Target, glutamate 5-kinase: MGLREDIQKDLAEAFDTDLADAVQPFSGGVTLPGTWDPVTEAAGPPVVIAYTGRGVFDAFKMDRVDGVNIRATDQLLIALTNETIGGAPDIGHKINGFDVINVQTDPAIAHYEIQLRKV

Starting nanobody: QVKLQESGGGLVQPGESLTLSCAVSVRDFRILLMGWYRQAPGKQREMVASILIDGETFYLDSVKGRFTVSRDNTKNTVKLQMNSLKPEDTAIYYCNAHLWRRGRVGPYWGQGTQVTVSS

In silico complex, binder last:
């Protein structure tokens, strides 16, 4: 069994059992404009991205908060890549009414760590 | 069993309006995301409009200002109001719902309803 599948299995098991009371659903999305294609010399059609998943919302630890990149009121959403259905979170999306400020993943691309900010 | 039932499709003239409706038969489910997709002959299915858990909506640019998605949580229905219809809007329209049940997210699809705008 590969490292990615091991991490995903362990985190999903925790979401089902030890963390079940803390797990919350989320939905997110964005409308992206069409992208200029230099070959056709035209913008492609815009797309709508929407997705759902489950995860744990937490505060950032105070030693990570600098007031510039990570604010004390930001939330950290931890979610599984394989359970996020419909699209992938990225900077500039909305999730549960929050702005997505940053998205990190582990080297195996098994989970997301999503920085959320209320405007 | 979860069932999604679309209604409201039909044949109309350019400039006319239609209202599509999707009823979601659910027990012990929470609706996280409702979306409308369409597929014209020979083309890929595309998301036209979605409404998220917090009520935020996203629209394909080509329908923005003409189409409005709304949901009635008391009846577990979503509607797509389609105004100023064009021949380019001709397609099979599908309802998609992502539901939350027992700590998990699952997507569900309806069977589709035909919308035809005469040229």
């Amino acid at each position: 069994m590969g490292l990615r599948e091991d991490i995903q299995k362990d985190l999903a098991e925790a979401f089902d059992t030890d963390l079940a009371d803390a797990v919350q659903p989320f939905s997110g999305g964005v409308t992206l404009p069409g992208t200029w294609d230099p070959v056709t010399e035209a913008a492609g059609p815009p797309v709508v991205i929407a997705y759902t998943g489950r995860g744990v919302f937490d505060a950032f630890k105070m030693d990570r908060v600098d007031g510039v990149n990570i604010r004390a009121t930001d939330q950290l959403l931890i979610a599984l890549t394989n359970e996020t259905i419909g699209g992938a979170p990225d900077i500039g999306h909305k999730i549960n009414g929050f702005d997505v400020i940053n998205v990190q993943t582990d080297p195996a691309i098994a989970h997301y760590e999503i920085q959320l900010r209320k405007v | 069993q979860v069932k999604l039932q679309e209604s409201g499709g039909g044949l109309v003239q350019p400039g006319e309006s239609l209202t599509l409706s999707c009823a979601v038969s659910v027990r012990d489910f929470r609706i996280l995301l409702m979306g409308w997709y369409r597929q014209a002959p020979g083309k890929q299915r595309e998301m036209v409009a979605s409404i998220l858990i917090d009520g935020e909506t996203f629209y394909l640019d080509s329908v923005k200002g003409r189409f409005t998605v709304s949901r009635d949580n008391t009846k577990n229905t979503v509607k797509l109001q389609m105004n100023s219809l064009k021949p380019e809007d001709t397609a099979i329209y599908y309802c998609n719902a992502h539901l939350w049940r027992r700590g998990r997210v699952g997507p569900y699809w309806g069977q589709g309803t035909q919308v035809t705008v005469s040229s």

The site is mostly strand surface. The binder's CDR1 and CDR2 lie across target Pro25 to Val30 and Ala50 to Thr52, with CDR2 also reaching Lys94. CDR3 covers target Ile85 and a charged patch formed by Asp16, Arg54 and Glu83. Numbering runs sequentially along each chain, and every replacement is in the binder. All structures and effects on binding here are computed, not measured.

## Trial 1: Val105

Changing valine 105 to proline in CDR3 is predicted to weaken binding sharply. The valine rests against target Gly53, whereas the variant cannot be placed reliably. Proline restricts the backbone, which may not suit the loop in this sequence context.

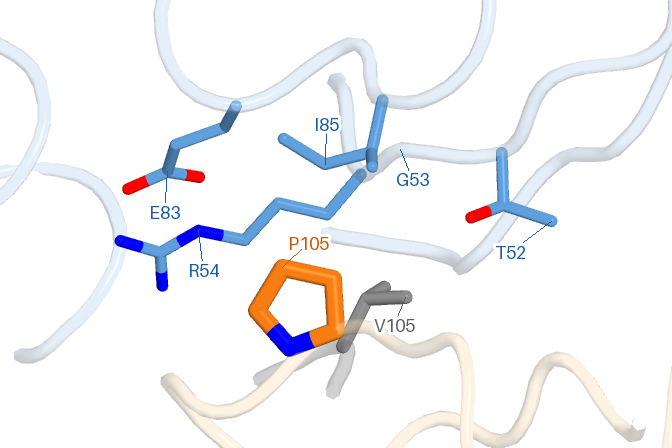
Valine 105 to proline near target Thr52, Gly53 and Ile85, with the old side chain gray, the new one orange and target residues blue. These views use one predicted model apiece and draw its polar contacts as dashes; the description keeps to bonds found in a majority of the models.

## Trial 2: Glu56

With glutamate 56 to arginine in CDR2, the design is expected to be a much weaker binder. The glutamate lies against target Lys94, so reversing its charge plausibly introduces repulsion, though there is no dependable pose to confirm it.

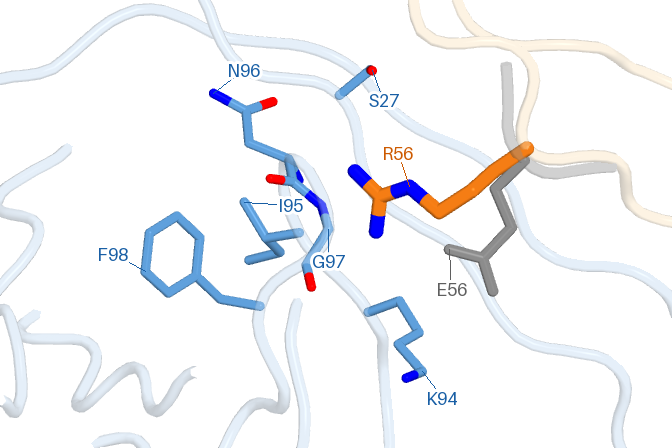
Glutamate 56 to arginine, laid onto the earlier pose, near target Lys94 and Asn96.

## Trial 3: Gly103 and Val105

Combining glycine 103 to leucine with valine 105 to proline is predicted to be very damaging. In the starting CDR3, the Gly103 backbone hydrogen-bonds to target Arg54 and Val105 meets target Gly53. The variant has no convincing placement, and since the proline alone already does this, the leucine's effect is unknown.

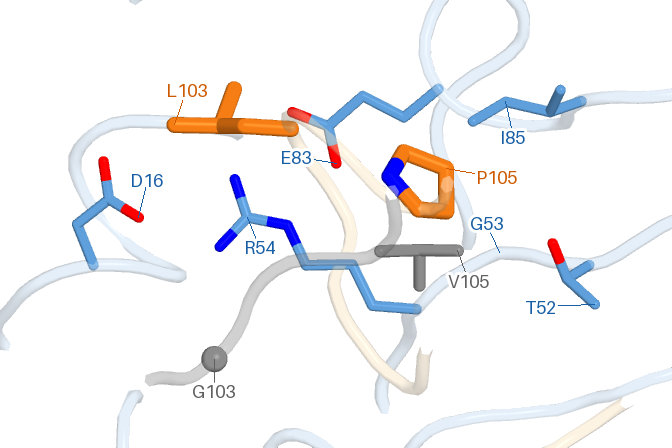
Glycine 103 to leucine and valine 105 to proline, laid onto the earlier pose, near target Asp16, Gly53 and Arg54.

## Trial 4: Trp100

Tryptophan 100 to valine is predicted to impair binding severely. This CDR3 ring lies against target Pro25 and Arg54, both good partners for a broad aromatic face. Valine is probably too small to span them, and the binding mode becomes uncertain.

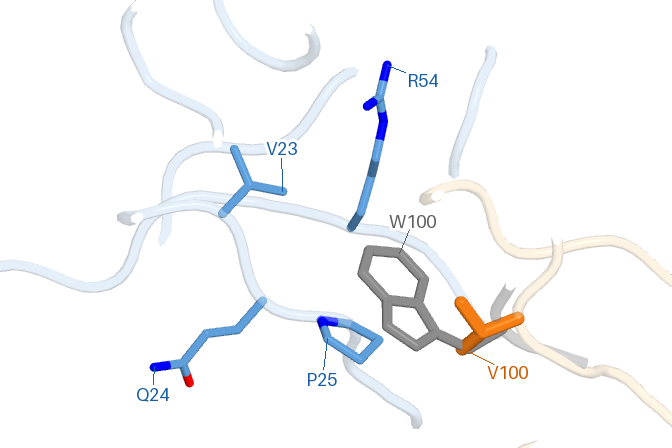
Tryptophan 100 to valine beside target Pro25 and Arg54.

## Trial 5: Gly106

Glycine 106 to histidine in CDR3 is predicted to strengthen binding greatly. Neither residue keeps a steady contact with the target, so local contacts do not explain the gain. Elsewhere, binder Tyr59 acquires a backbone hydrogen bond to target Thr31. Losing a flexible glycine may help settle the loop, and this design becomes the current lead.

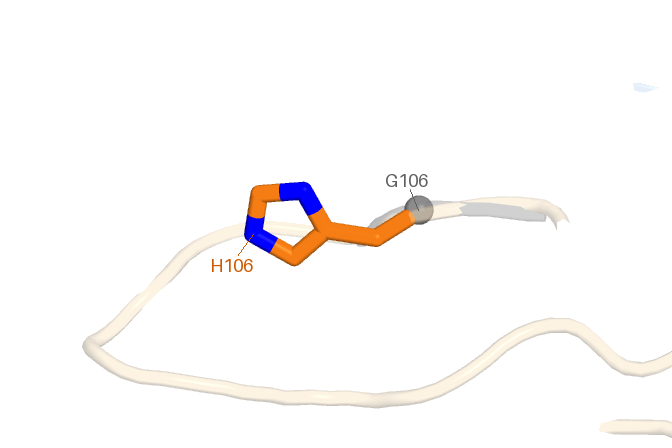
Glycine 106 to histidine, with no target residue close enough to draw.

## Trial 6: Leu52

On changing leucine 52 to arginine, the modelled interface deteriorates markedly. This CDR2 leucine covers target Ser27 and Gly28, while arginine keeps only Ser27, and binder Leu32 loses its backbone hydrogen bond to that serine. A long cationic side chain may sit poorly this near target Lys94.

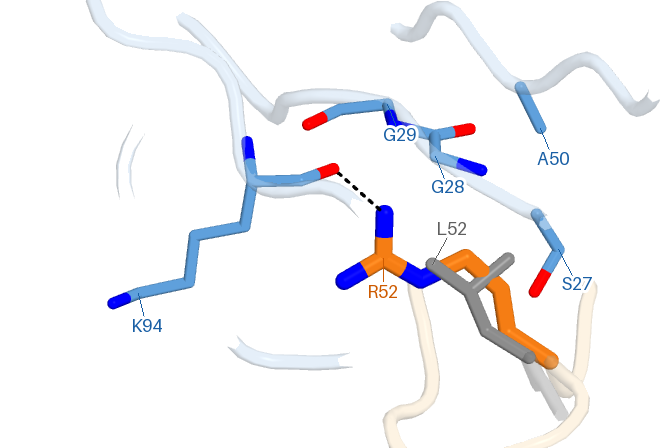
Leucine 52 to arginine near target Ser27, Gly28 and Lys94.

## Trial 7: Leu33

Leucine 33 to glutamine in CDR1 is expected to give a far weaker binder. Leucine nestles against target Ala50, Tyr51 and Thr52. Glutamine keeps the outer contacts but trades packing on Tyr51 for a hydrogen bond to its backbone, which apparently does not repay the cost of burying a polar amide.

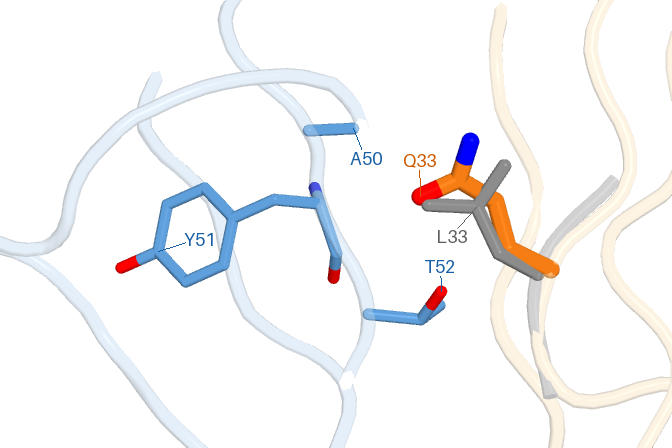
Leucine 33 to glutamine against target Ala50, Tyr51 and Thr52.

## Trial 8: Tyr59 and Val105

Together, tyrosine 59 to isoleucine and valine 105 to proline are predicted to improve binding. In CDR2, Ile59 retains the backbone bond to target Thr31. Where valine met only target Gly53, proline also reaches Thr52 and Ile85, although binder Gly103 gives up its bond to target Arg54.

The broader packing may help, but neither replacement can be credited alone. The proline that was damaging earlier is now accommodated, perhaps because of the neighbouring His106. Both replacements join that histidine in the current lead.

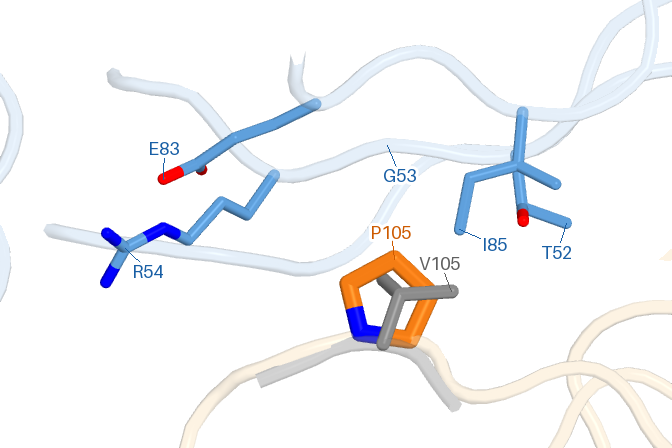
Valine 105 to proline against target Thr52, Gly53 and Ile85.

## Trial 9: Phe58 and Gly103

Phenylalanine 58 to tyrosine with glycine 103 to isoleucine is predicted to be tolerated, without gain. The CDR2 ring stays on target Gly29 and Val30 but exchanges Lys94 for Val48. Binder Ile103 touches target Asp16 and restores the backbone bond to Arg54. Binder Leu32 and Ile53 lose their bonds to target Ser27, possibly offsetting this, and the current lead stands.

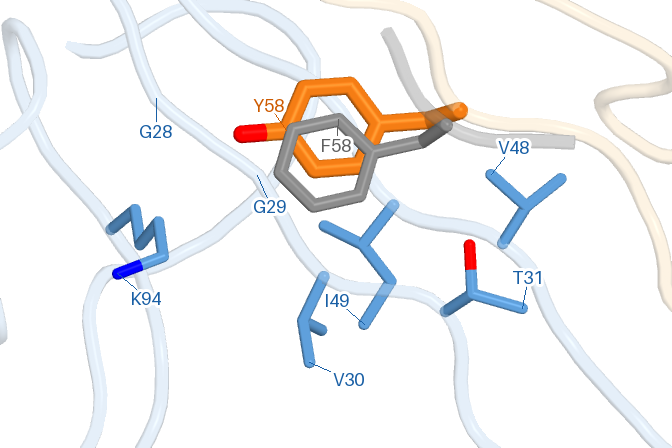
Phenylalanine 58 to tyrosine near target Gly29, Val30, Val48 and Lys94.

## Trial 10: Ser50

Serine 50 to glycine leaves predicted binding essentially unchanged. This CDR2 serine only grazes target Val48 and Ala50, so there seems little to lose when glycine drops those contacts. The serine stays.

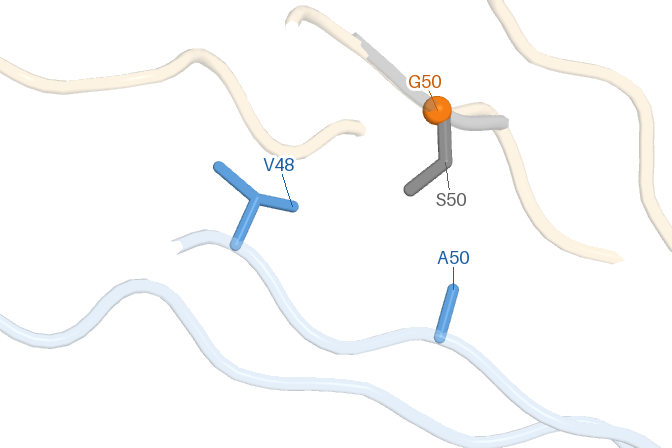
Serine 50 to glycine near target Val48 and Ala50.

## Trial 11: Phe58

On its own, phenylalanine 58 to tyrosine is expected to bind about as well as the current lead. Tyrosine keeps target Gly29 and Val30 and hydrogen-bonds to the Gly29 backbone, but leaves Lys94. Backbone bonds from binder Leu32 and Ile59 also disappear. The exchange looks even and is not adopted.

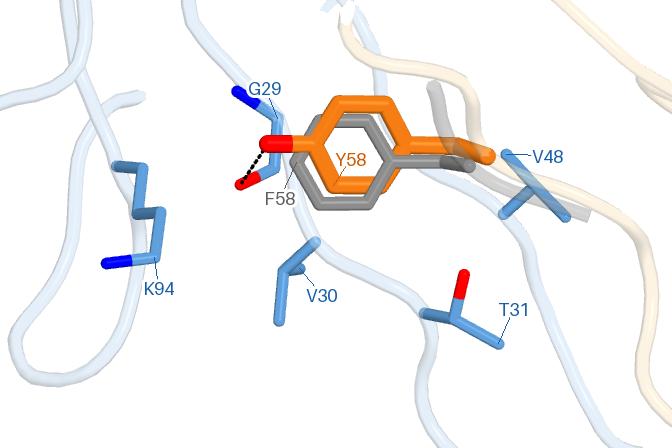
Phenylalanine 58 to tyrosine beside target Gly29, Val30 and Thr31.

## Trial 12: Leu52 and Phe58

Pairing leucine 52 to arginine with phenylalanine 58 to tyrosine is predicted to weaken binding substantially. Arginine contacts target Ser27 and Gly28 and bonds to the Ser27 backbone, while the tyrosine shifts to target Val48. Binder Asp54 loses its bond to target Gly97, and binder Glu56 parts from target Lys94. Given the single replacements, arginine is the likely cause.

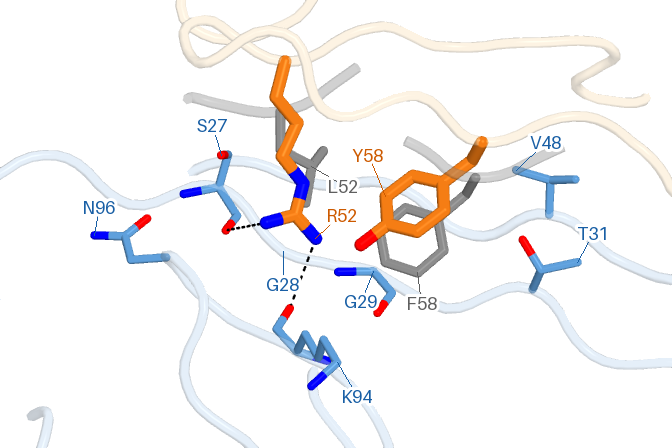
Leucine 52 to arginine and phenylalanine 58 to tyrosine near target Ser27, Gly28, Val48 and Lys94.

## Trial 13: Phe58

Phenylalanine 58 to glycine is predicted to be neutral. Packing against target Gly29, Val30 and Lys94 gives way to glancing contact with Thr31 and Val48. Binder Ile59 loses its backbone bond as binder Gly103 regains its own. The ring appears dispensable despite its contacts, though the current lead retains it.

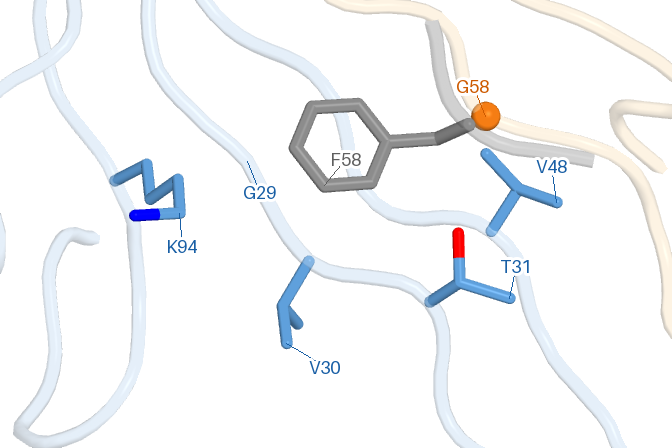
Phenylalanine 58 to glycine near target Gly29, Val30 and Lys94.

## Trial 14: Ser50

With serine 50 to phenylalanine, the modelled interface is neither better nor worse. The ring settles on target Ala50, which serine only brushed. Binder Met47 gains contact with target Ile49 and Gly86, and binder Gly103 bonds to target Arg54, but binder Leu32 loses its bond to target Ser27. The extra bulk seems to fit without benefit and is not kept.

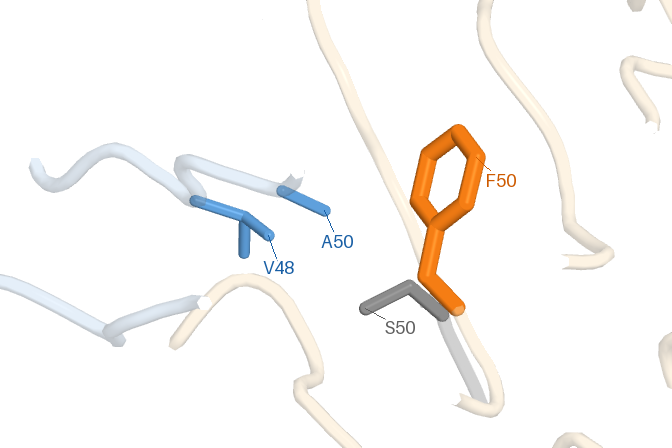
Serine 50 to phenylalanine beside target Val48 and Ala50.

## Trial 15: Leu52 and Pro105

Leucine 52 to threonine plus proline 105 to methionine makes little difference to predicted binding. Threonine holds target Ser27 but not Gly28, and methionine holds target Thr52 and Gly53 but not Ile85. Binder Leu32 and Ile53 lose their backbone bonds, while binder Met47 and Phe58 pack more widely, perhaps compensating. Neither replacement is carried forward.

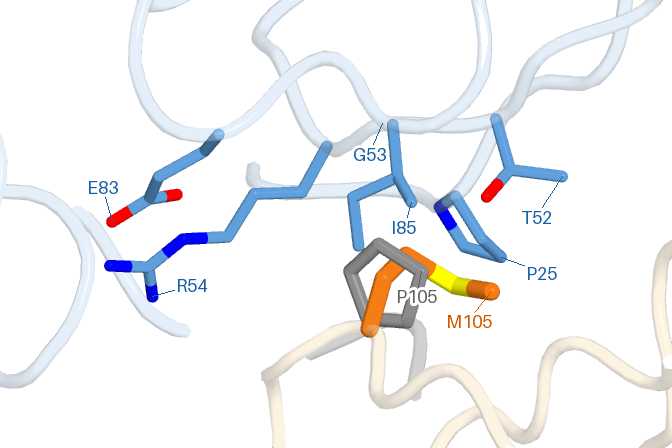
Proline 105 to methionine near target Thr52, Gly53 and Ile85.

## Trial 16: Gly103 and Arg104

Glycine 103 to leucine with arginine 104 to glycine is predicted to impair binding. Binder Arg104 forms salt bridges with target Asp16 and Glu83, despite lying against the like-charged Arg54. The new residues only skim this patch, and binder Leu32 and Ile53 lose their bonds to target Ser27. The missing salt bridges are the likeliest cause, though the arginine is never replaced alone.

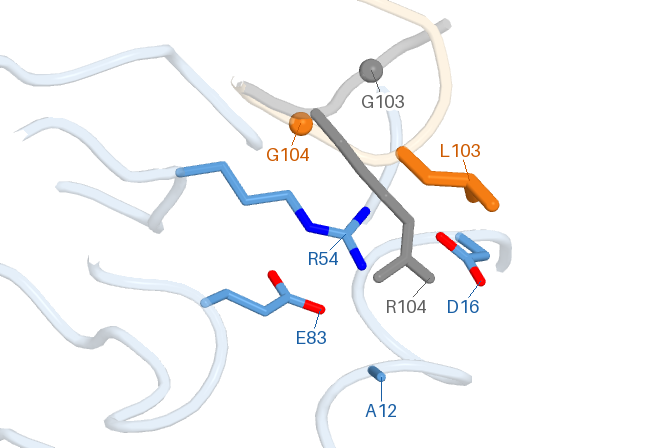
Glycine 103 to leucine and arginine 104 to glycine near target Asp16, Arg54 and Glu83.

## What this target wants

The best design is the one from trial 8: QVKLQESGGGLVQPGESLTLSCAVSVRDFRILLMGWYRQAPGKQREMVASILIDGETFILDSVKGRFTVSRDNTKNTVKLQMNSLKPEDTAIYYCNAHLWRRGRPHPYWGQGTQVTVSS

It carries tyrosine 59 to isoleucine, valine 105 to proline and glycine 106 to histidine, and is expected to be a much stronger binder than the start, with a confidently modelled interface.

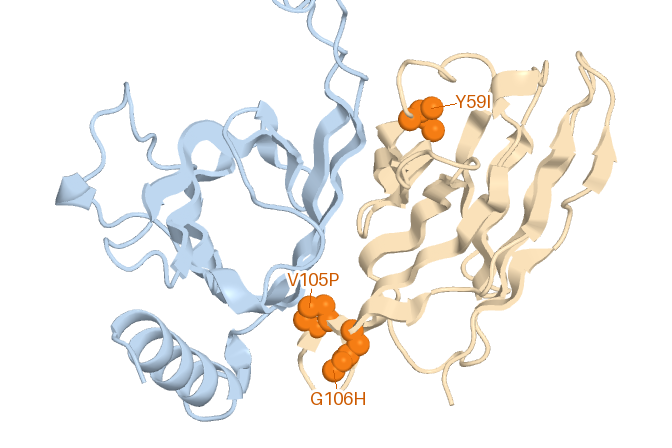
The final complex, with the target pale blue, the binder pale orange and the side chains that differ from the start as orange spheres.

The predictions favor a hydrophobic side chain at binder position 33 against target Ala50 to Thr52, and a large aromatic at binder 100 against target Pro25 and Arg54. They also favor matched charges, with binder Glu56 beside target Lys94 and, less certainly, binder Arg104 bridging target Asp16 and Glu83. In CDR3, histidine is strongly preferred to glycine at 106 despite making no steady contact. Proline at 105 is accommodated alongside binder His106 and Ile59, but not in the starting background.

Binder positions 50 and 58 accept both small and large residues, and 52 takes leucine or, in the one pairing tried, threonine. The predictions argue against arginine at 52 or 56, glutamine at 33 and a small residue at 100. A new hydrogen bond is no assurance of better predicted binding on this surface, especially when it costs existing packing.